# Antibody swaps against RecX

The target is the regulatory protein RecX from Gammaproteobacteria, whose residues appear without a prefix: MGMASDAEVRETAIRLLARREHSRRELAFKLDGRGFDREQVDPILDDLESRGLLSDVRFAEFFVRSRVSNGCGPLRIRAELRERGVEDGVIAGQLAEVDADWCELAAQVRRKRFGEPIPGEFKQRAKQMRFLQYRGFESEQIRAAVRGDEWD

The starting antibody Fv has heavy (H:) and light (L:) chains, each numbered sequentially: VH: EVQLVESGGGVVQPGRSLRLSCAASGFKSSDPGMHWVRQAPGKGLEWVAVIWVKENQEYYADSVKGRFTISRDNSKSTLYLQMNNLRAEDTAVYYCAREYEYSGGGLILYFRFLAYWGQGTLVTVSS VL: QSVLTQPPSVSAAPGQKVTISCSGSSSNKGFDGLSWYQQLPGTAPKLLIYDFYRRASGIPDRFSGSKSGTSATLGITGLQTGDEADYYCGTFDFEEEKEVFGGGTKLTVL

Modelled complex:
């Protein structure tokens, strides 16, 4: 069994990209998992990038919109994009471009899980804050959602 | 290298007490929750208890409430399970487990899935 | 109270694909996140998948997760004899602050 041809690698990569956007790192991992040699894969990915078929920017744009619609906060989105190999500048740009009210999103996510009433007891408030932290909201967004400054 | 090591298991009679320990090493933070999970012989996994020391919060499975106490001594990096009024149905391998902490690029996120497990310690409650 | 239901066993030949299902039966608002654990004979559980789809560090991509409604599925392709194990789904109930595990599925590789 000889090495796969460049045509086989390219066809596989294009088939994967036709299903959805990928980051370069994610696509490289999928090709590696299919046994393709990394030295053969990298030039093909360079070519796909130069042709606009592979784009971390487009991947990040779609990823951010999908995660926001699923009620994920900005810290979690940033971490997930970093895991996919997207550079910090691209992540920051896409988070800035998405028109999300993070405080309102955190409040909506809280209400969906726990109901409309704002938690009054410390133990219940801690529970809800831990959930919003899991969803990746920032401290100020979490406090706003649970009325963390309600001593007024 | 991160590691969880349980100890303190053994054979005890019903109604007696036993204290389990879990030594945690190699972890950078005590913020992630620590859990006890048990598995009776030939059975599935059963969650027992959790502690989050930062928030001073602990929770228990209904089957052990009032009998078991989870605690942690951060100066020794040790998790404990005090088991009182033991019953035959408490017979199991007891695992300690730790939640995952993501740390990268200046971000810290905590998850509730159990990323690290010890090898377990056997508790047998029989007459 | 949340309950996770799994088939008690599944089997397939080496090289084949299997799926293991995990279904919620409670009135909660769906899973907030779901994990899969592998327990090889005589060993502690090991995390395979978290948040429905995400592989833990070091887990090959022939292990995959998916979600549909109140069900989650673990998929294993290119089955190997070393995959013979018990598989558990698990979720955290944020309303009760409890971990919940499925009953486990024994995978036999024939």
């Amino acid at each position: 069994m000889g090495m796969a041809s460049d045509a086989e690698v390219r066809e596989t990569a294009i088939r994967l990209l036709a299903r959805r956007e990928h980051s370069r790192r994610e696509l490289a991992f999928k090709l590696d998992g299919r046994g393709f040699d990394r030295e053969q894969v990298d030039p093909i990915l360079d070519d796909l990038e130069s042709r606009g078929l592979l784009s971390d920017v487009r991947f990040a744009e779609f990823f951010v919109r999908s995660r926001v619609s699923n009620g994920c906060g900005p810290l979690r989105i940033r971490a997930e994009l970093r895991e996919r190999g997207v550079e910090d500048g691209v992540i920051a740009g896409q988070l800035a471009e998405v028109d999300a009210d993070w405080c309102e999103l955190a409040a909506q996510v809280r209400r969906k899980r726990f109901g409309e009433p704002i938690p009054g007891e410390f133990k219940q408030r801690a529970k809800q804050m831990r959930f919003l932290q899991y969803r990746g909201f920032e401290s100020e967004q979490i406090r706003a959602a649970v009325r963390g400054d309600e001593w007024d | 290298e991160v590691q969880l090591v349980e100890s303190g298991g053994g054979v005890v009679q019903p109604g007696r007490s036993l204290r389990l320990s879990c030594a945690a090493s190699g972890f950078k933070s005590s913020d992630p929750g620590m859990h006890w999970v048990r598995q009776a012989p030939g059975k599935g996994l059963e969650w027992v208890a959790v502690i989050w020391v930062k928030e001073n919060q602990e929770y228990y499975a209904d089957s052990v409430k009032g009998r078991f106490t989870i605690s942690r001594d951060n100066s020794k990096s040790t998790l404990y399970l005090q088991m009182n009024n033991l019953r035959a149905e408490d017979t199991a391998v007891y695992y300690c487990a730790r939640e995952y902490e993501y740390s990268g690029g200046g971000l810290i996120l905590y998850f509730r899935f159990l990323a690290y497990w010890g090898q377990g310690t056997l508790v047998t409650v029989s007459s | 109270q949340s309950v996770l239901t799994q088939p008690p066993s599944v089997s397939a030949a080496p090289g084949q694909k299997v799926t293991i299902s995990c279904s919620g039966s409670s009135s909660n608002k769906g899973f907030d996140g779901l994990s899969w654990y592998q327990q090889l004979p005589g060993t502690a559980p090991k995390l395979l998948i978290y948040d429905f789809y995400r592989r833990a560090s070091g887990i090959p991509d022939r292990f995959s997760g998916s979600k549909s409604g109140t069900s989650a599925t673990l998929g294993i392709t290119g089955l190997q004899t070393g995959d013979e194990a018990d598989y558990y789904c698990g979720t955290f109930d944020f309303e009760e602050e409890k971990e919940v595990f499925g009953g486990g599925t024994k995978l036999t590789v024939l």

All structures and binding outcomes here come from computation, not experiment.

## H:Tyr110→Ala

Q: What happens when H:Tyr110 in CDR-H3 shrinks to alanine?

A: The swap is expected to reduce affinity. Tyrosine rests against Gln133, whereas alanine only grazes Tyr134, suggesting that this spot needs a longer reach. The starting design remains the running best.

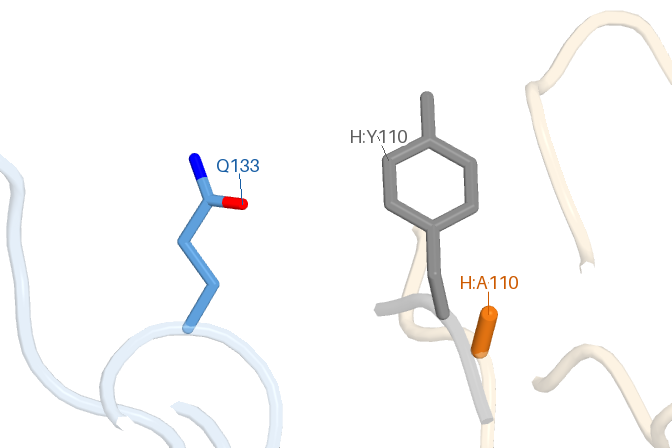
H:Tyr110→Ala beside Gln133, with the old side chain gray, the new one orange and target residues blue. Dashes in these pictures mark polar contacts in a single prediction; the description keeps to bonds found in a majority of the models.

## H:Tyr102→Ile/L:Glu95→Asp

Q: How do isoleucine in CDR-H3 and a shorter acid in CDR-L3 fare together?

A: The calculation disfavors the pair, and it is dropped. H:Tyr102 lies against Ala79 and Glu83, but isoleucine finds no lasting partner. L:Asp95 keeps the Arg113 salt bridge and a backbone hydrogen bond with Lys127, while losing glutamate's packing against Arg113 and Phe114. Either loss could matter.

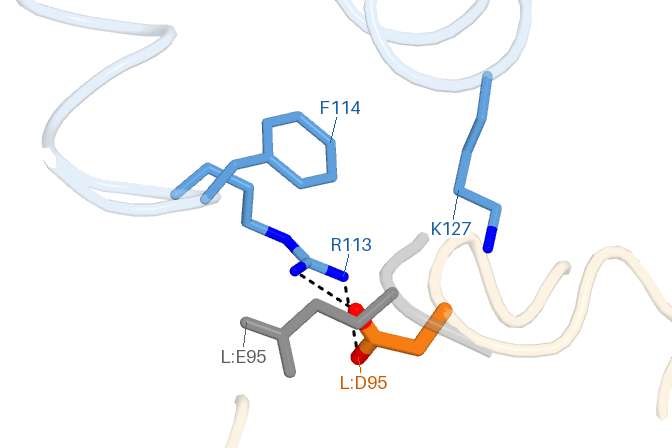
L:Glu95→Asp with Arg113, Phe114 and Lys127.

## L:Phe94→Trp

Q: Does a larger ring in CDR-L3 make a difference?

A: Predicted affinity hardly moves, so phenylalanine stays. Tryptophan preserves the contacts with Phe131 and Tyr134 and also reaches Arg130. This aromatic patch seems to accept either ring.

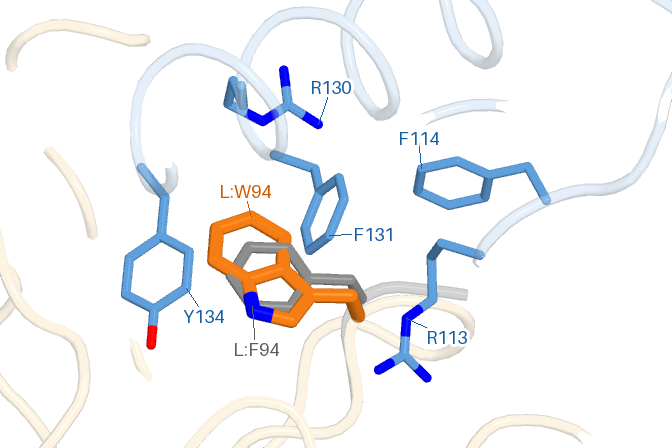
L:Phe94→Trp with Arg130, Phe131 and Tyr134.

## H:Phe111→Asp

Q: What follows from trading this CDR-H3 ring for an acid?

A: The predicted effect is neutral, and the swap is not kept. Phenylalanine leans on Arg76 and Tyr134, while aspartate forms a salt bridge with Arg76. Charge pairing may offset the lost packing.

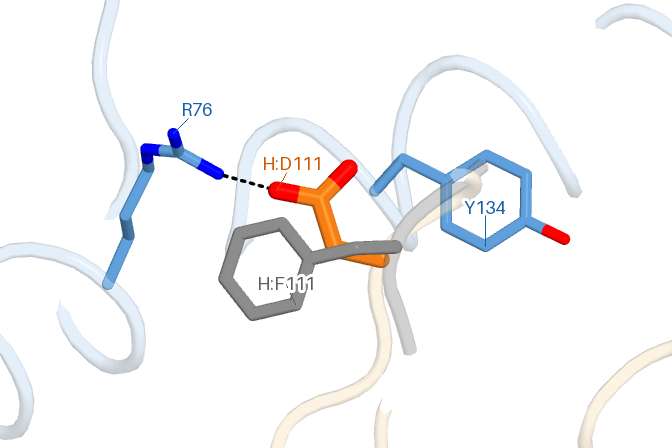
H:Phe111→Asp with Arg76 and Tyr134.

## H:Glu55→Ile/L:Asp51→Gln

Q: What if CDR-H2 and CDR-L2 each give up an acid?

A: This variant is predicted to destabilize the complex greatly and is discarded. Isoleucine settles against Arg130, which H:Glu55 only brushes. L:Asp51, though close to the like-charged Glu80, makes a salt bridge with Arg76 and a hydrogen bond with Tyr134. Glutamine exchanges these for a hydrogen bond with Glu80. Losing them may be costly, but the antibody also shifts position, and neither swap is tested alone.

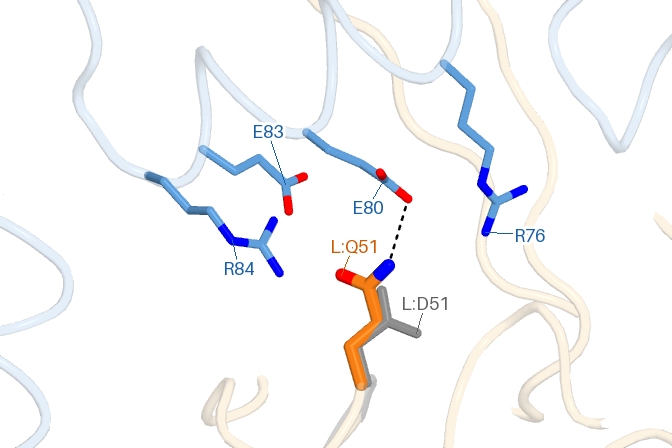
L:Asp51→Gln with Arg76 and Glu80, the old binder overlaid on the new pose.

## L:Phe31→Glu

Q: How does glutamate compare with phenylalanine at this CDR-L1 position?

A: It is expected to enhance affinity, and this variant becomes the running best. Phenylalanine has no consistent partner on RecX, whereas glutamate forms a salt bridge with Lys112. The new charge pair probably outweighs the contacts that neighboring L:Asp32 loses with Phe131 and Arg135.

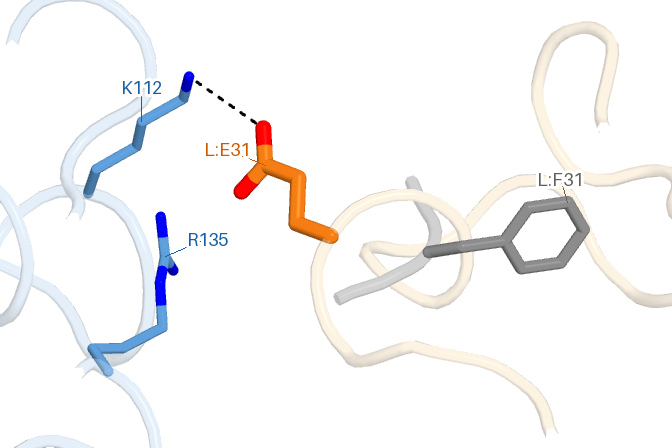
L:Phe31→Glu with Lys112 and Arg135.

## H:Gln57→Ile

Q: What does a branched, nonpolar side chain do here in CDR-H2?

A: The calculation rates it about level with the running best, so glutamine stays. Glutamine touches Lys123 and Ala126, while isoleucine touches Ala126 and Lys127 in a shifted pose. Contacts appear to be exchanged with no net benefit.

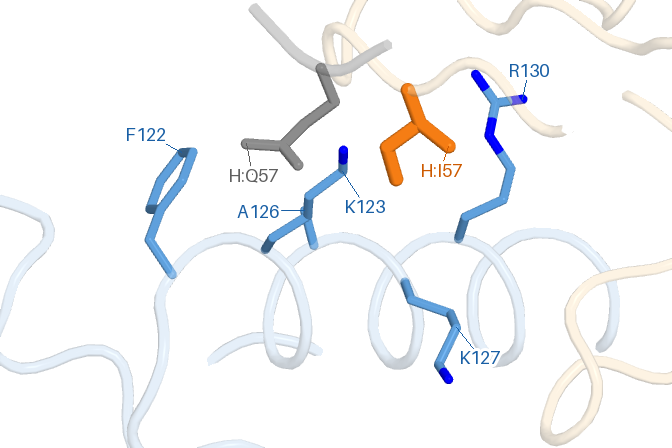
H:Gln57→Ile with Lys123, Ala126 and Lys127.

## H:Arg112→Tyr/L:Glu95→Asp

Q: What results when tyrosine in CDR-H3 accompanies the shorter CDR-L3 acid?

A: The predicted effect is positive, and both swaps join L:Glu31 in the running best. Like arginine, tyrosine lies against Arg130 and hydrogen-bonds to Gln133, but it also meets Tyr134. L:Asp95 retains glutamate's links to Arg113 and Lys127. A neutral ring plausibly suits the positive Arg130 better than another arginine does, although the credit belongs to the pair.

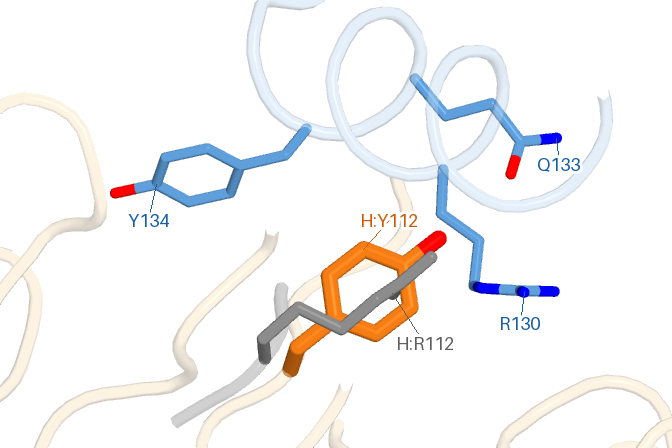
H:Arg112→Tyr with Arg130, Gln133 and Tyr134.

## H:Phe111→Tyr

Q: Does adding a hydroxyl to this CDR-H3 ring matter?

A: Affinity is expected to stay much the same, and phenylalanine is retained. Both rings rest on Tyr134, and the hydroxyl gains no partner on the target. Taken with the aspartate variant, this suggests a tolerant position.

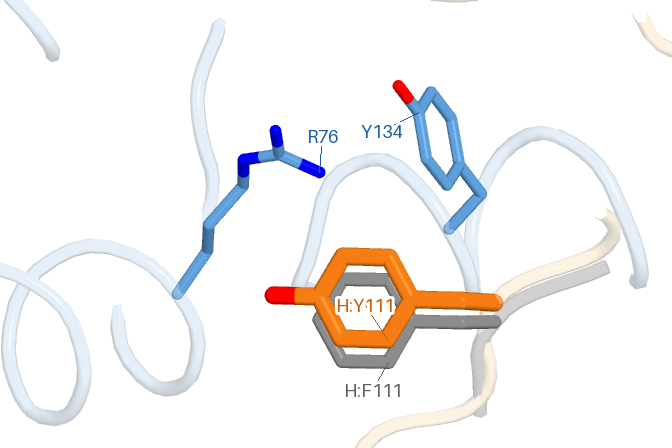
H:Phe111→Tyr with Arg76 and Tyr134.

## H:Gln57→Val

Q: How does the smaller valine fare at this CDR-H2 site?

A: Valine is disfavored by the calculation and left behind. It touches Lys123 just as glutamine does, so the local contacts do not explain the result. Farther away, H:Leu107, H:Leu109 and H:Phe111 lose contact with Ala79, Arg76 and Tyr134, respectively. Since isoleucine is tolerated earlier, lost polarity alone is an unlikely cause.

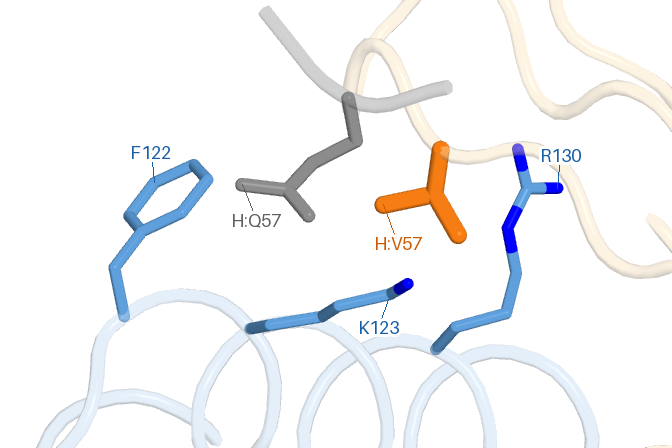
H:Gln57→Val with Phe122, Lys123 and Arg130.

## H:Trp52→Tyr

Q: What is the effect of exchanging aromatics at this CDR-H2 position?

A: The swap is predicted to destabilize the complex, so tryptophan stays. Either ring meets Arg130, but with tyrosine here, H:Tyr112 loses its hold on Arg130 and Gln133, and H:Phe111 leaves Tyr134. The broader tryptophan may help seat these CDR-H3 residues.

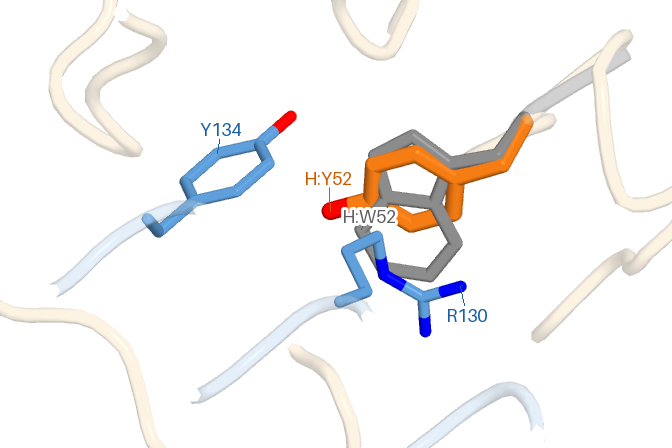
H:Trp52→Tyr with Arg130 and Tyr134, the old binder overlaid on the new pose.

## H:Leu109→Arg

Q: What happens when this CDR-H3 leucine becomes arginine?

A: A large reduction in affinity is expected, and the running best stands. Leucine nestles against Leu75 and Arg76, whereas arginine lies against Gln133 instead. H:Ile108 takes over the vacated spot, but H:Tyr102 loses Ala79 and H:Tyr112 loses Arg130 and Gln133. A positive charge probably fits poorly beside Leu75 and Arg76, unsettling the loop.

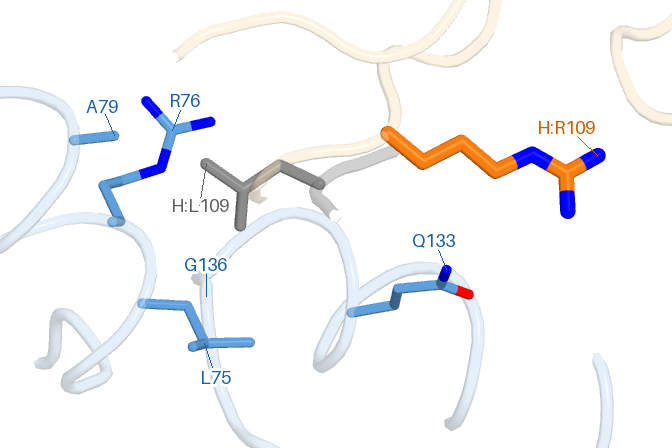
H:Leu109→Arg with Leu75, Arg76 and Gln133.

## H:Trp52→Tyr/H:Gln57→Phe

Q: What comes of making these CDR-H2 swaps together?

A: The predicted effect is strongly negative, and neither is kept. H:Tyr52 still meets Arg130, and H:Phe57 extends beyond glutamine's Lys123 contact to Phe122 and Ala126. These richer contacts do not account for the decline. The tyrosine, already disfavored alone, probably contributes.

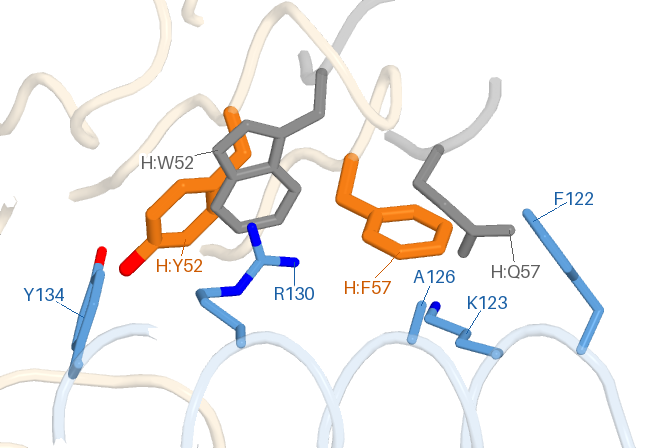
H:Trp52→Tyr/H:Gln57→Phe with Phe122, Lys123, Ala126 and Arg130.

## H:Glu55→Asp

Q: Does shortening this CDR-H2 acid change anything?

A: The calculation shows no clear preference, so glutamate remains. Glutamate only skims Phe122 and Arg130, while aspartate sits against Phe122 and Ala126 and forms a salt bridge with Arg130. Added contacts need not bring a predicted gain, perhaps because burying a charge also costs it favorable interactions with water.

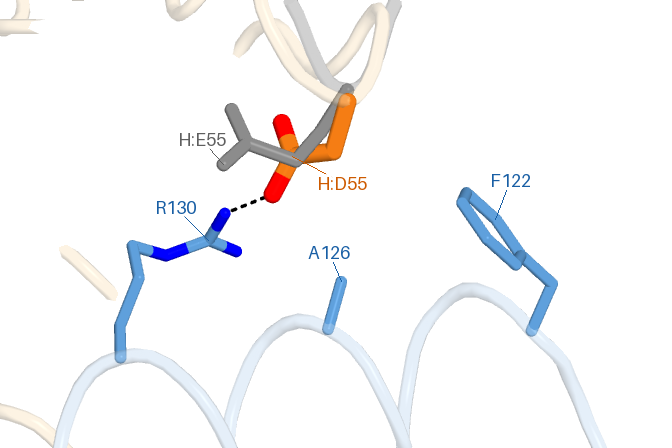
H:Glu55→Asp with Phe122, Ala126 and Arg130.

## H:Trp52→Tyr/H:Ser103→Gln

Q: How does the CDR-H2 tyrosine fare alongside glutamine in CDR-H3?

A: The calculation strongly disfavors this variant, and it is set aside. Neither serine nor glutamine at H:103 makes lasting contact with RecX. H:Tyr52 keeps Arg130, but the H:Phe111 contact with Tyr134 and the H:Tyr112 hydrogen bond to Gln133 vanish, as with that swap alone. The L:Asp51 hydrogen bond to Tyr134 goes too. Glutamine's share of the decline is unclear.

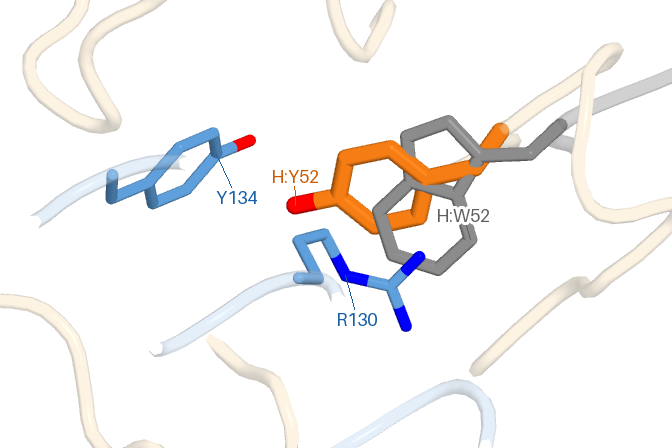
H:Trp52→Tyr with Arg130 and Tyr134.

## The resulting design

The best design overall carries L:Phe31→Glu/H:Arg112→Tyr/L:Glu95→Asp and is expected to bind better than the start, with a confidently modelled interface: VH: EVQLVESGGGVVQPGRSLRLSCAASGFKSSDPGMHWVRQAPGKGLEWVAVIWVKENQEYYADSVKGRFTISRDNSKSTLYLQMNNLRAEDTAVYYCAREYEYSGGGLILYFYFLAYWGQGTLVTVSS VL: QSVLTQPPSVSAAPGQKVTISCSGSSSNKGEDGLSWYQQLPGTAPKLLIYDFYRRASGIPDRFSGSKSGTSATLGITGLQTGDEADYYCGTFDFDEEKEVFGGGTKLTVL

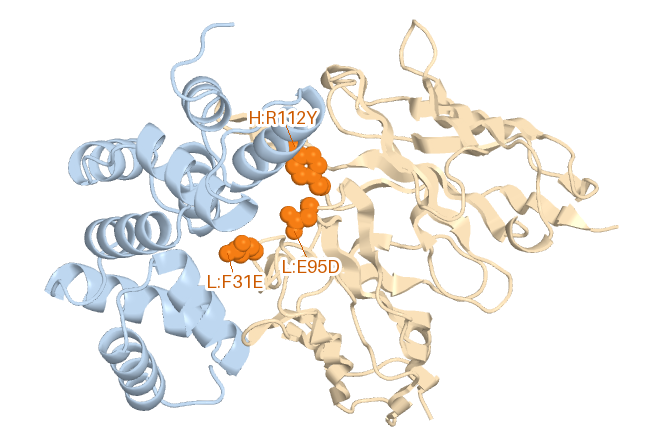
The final complex, with RecX pale blue, the antibody pale orange and the changed side chains as orange spheres.

## What RecX wants from a binder

The predictions favor aromatic side chains around the helical stretch from Arg130 to Tyr134: tryptophan at H:52, tyrosine at H:110 and H:112, and phenylalanine or tryptophan at L:94. On the patch spanning Leu75 to Ala79, the favored design places H:Leu107, H:Leu109 and H:Tyr102. H:Tyr59 and H:Gln57 cover Lys123.

Acids suit the target's positive residues. L:Asp32 and L:Asp95 pair with Arg113, L:Asp51 with Arg76, and L:Glu97 with Arg130, while L:Arg54 complements the negative Glu83. Glutamate at L:31 is favored on its own, although the Lys112 salt bridge it makes when introduced is not among the final model's contacts.

The calculations argue against arginine at H:109, alanine at H:110, tyrosine at H:52 and valine at H:57. Removing H:Tyr102 or L:Asp51 also looks risky, though that evidence comes only from paired swaps. H:111 accepts varied chemistry, and extra contacts from H:55 or H:57 bring no predicted gain in the variants tried.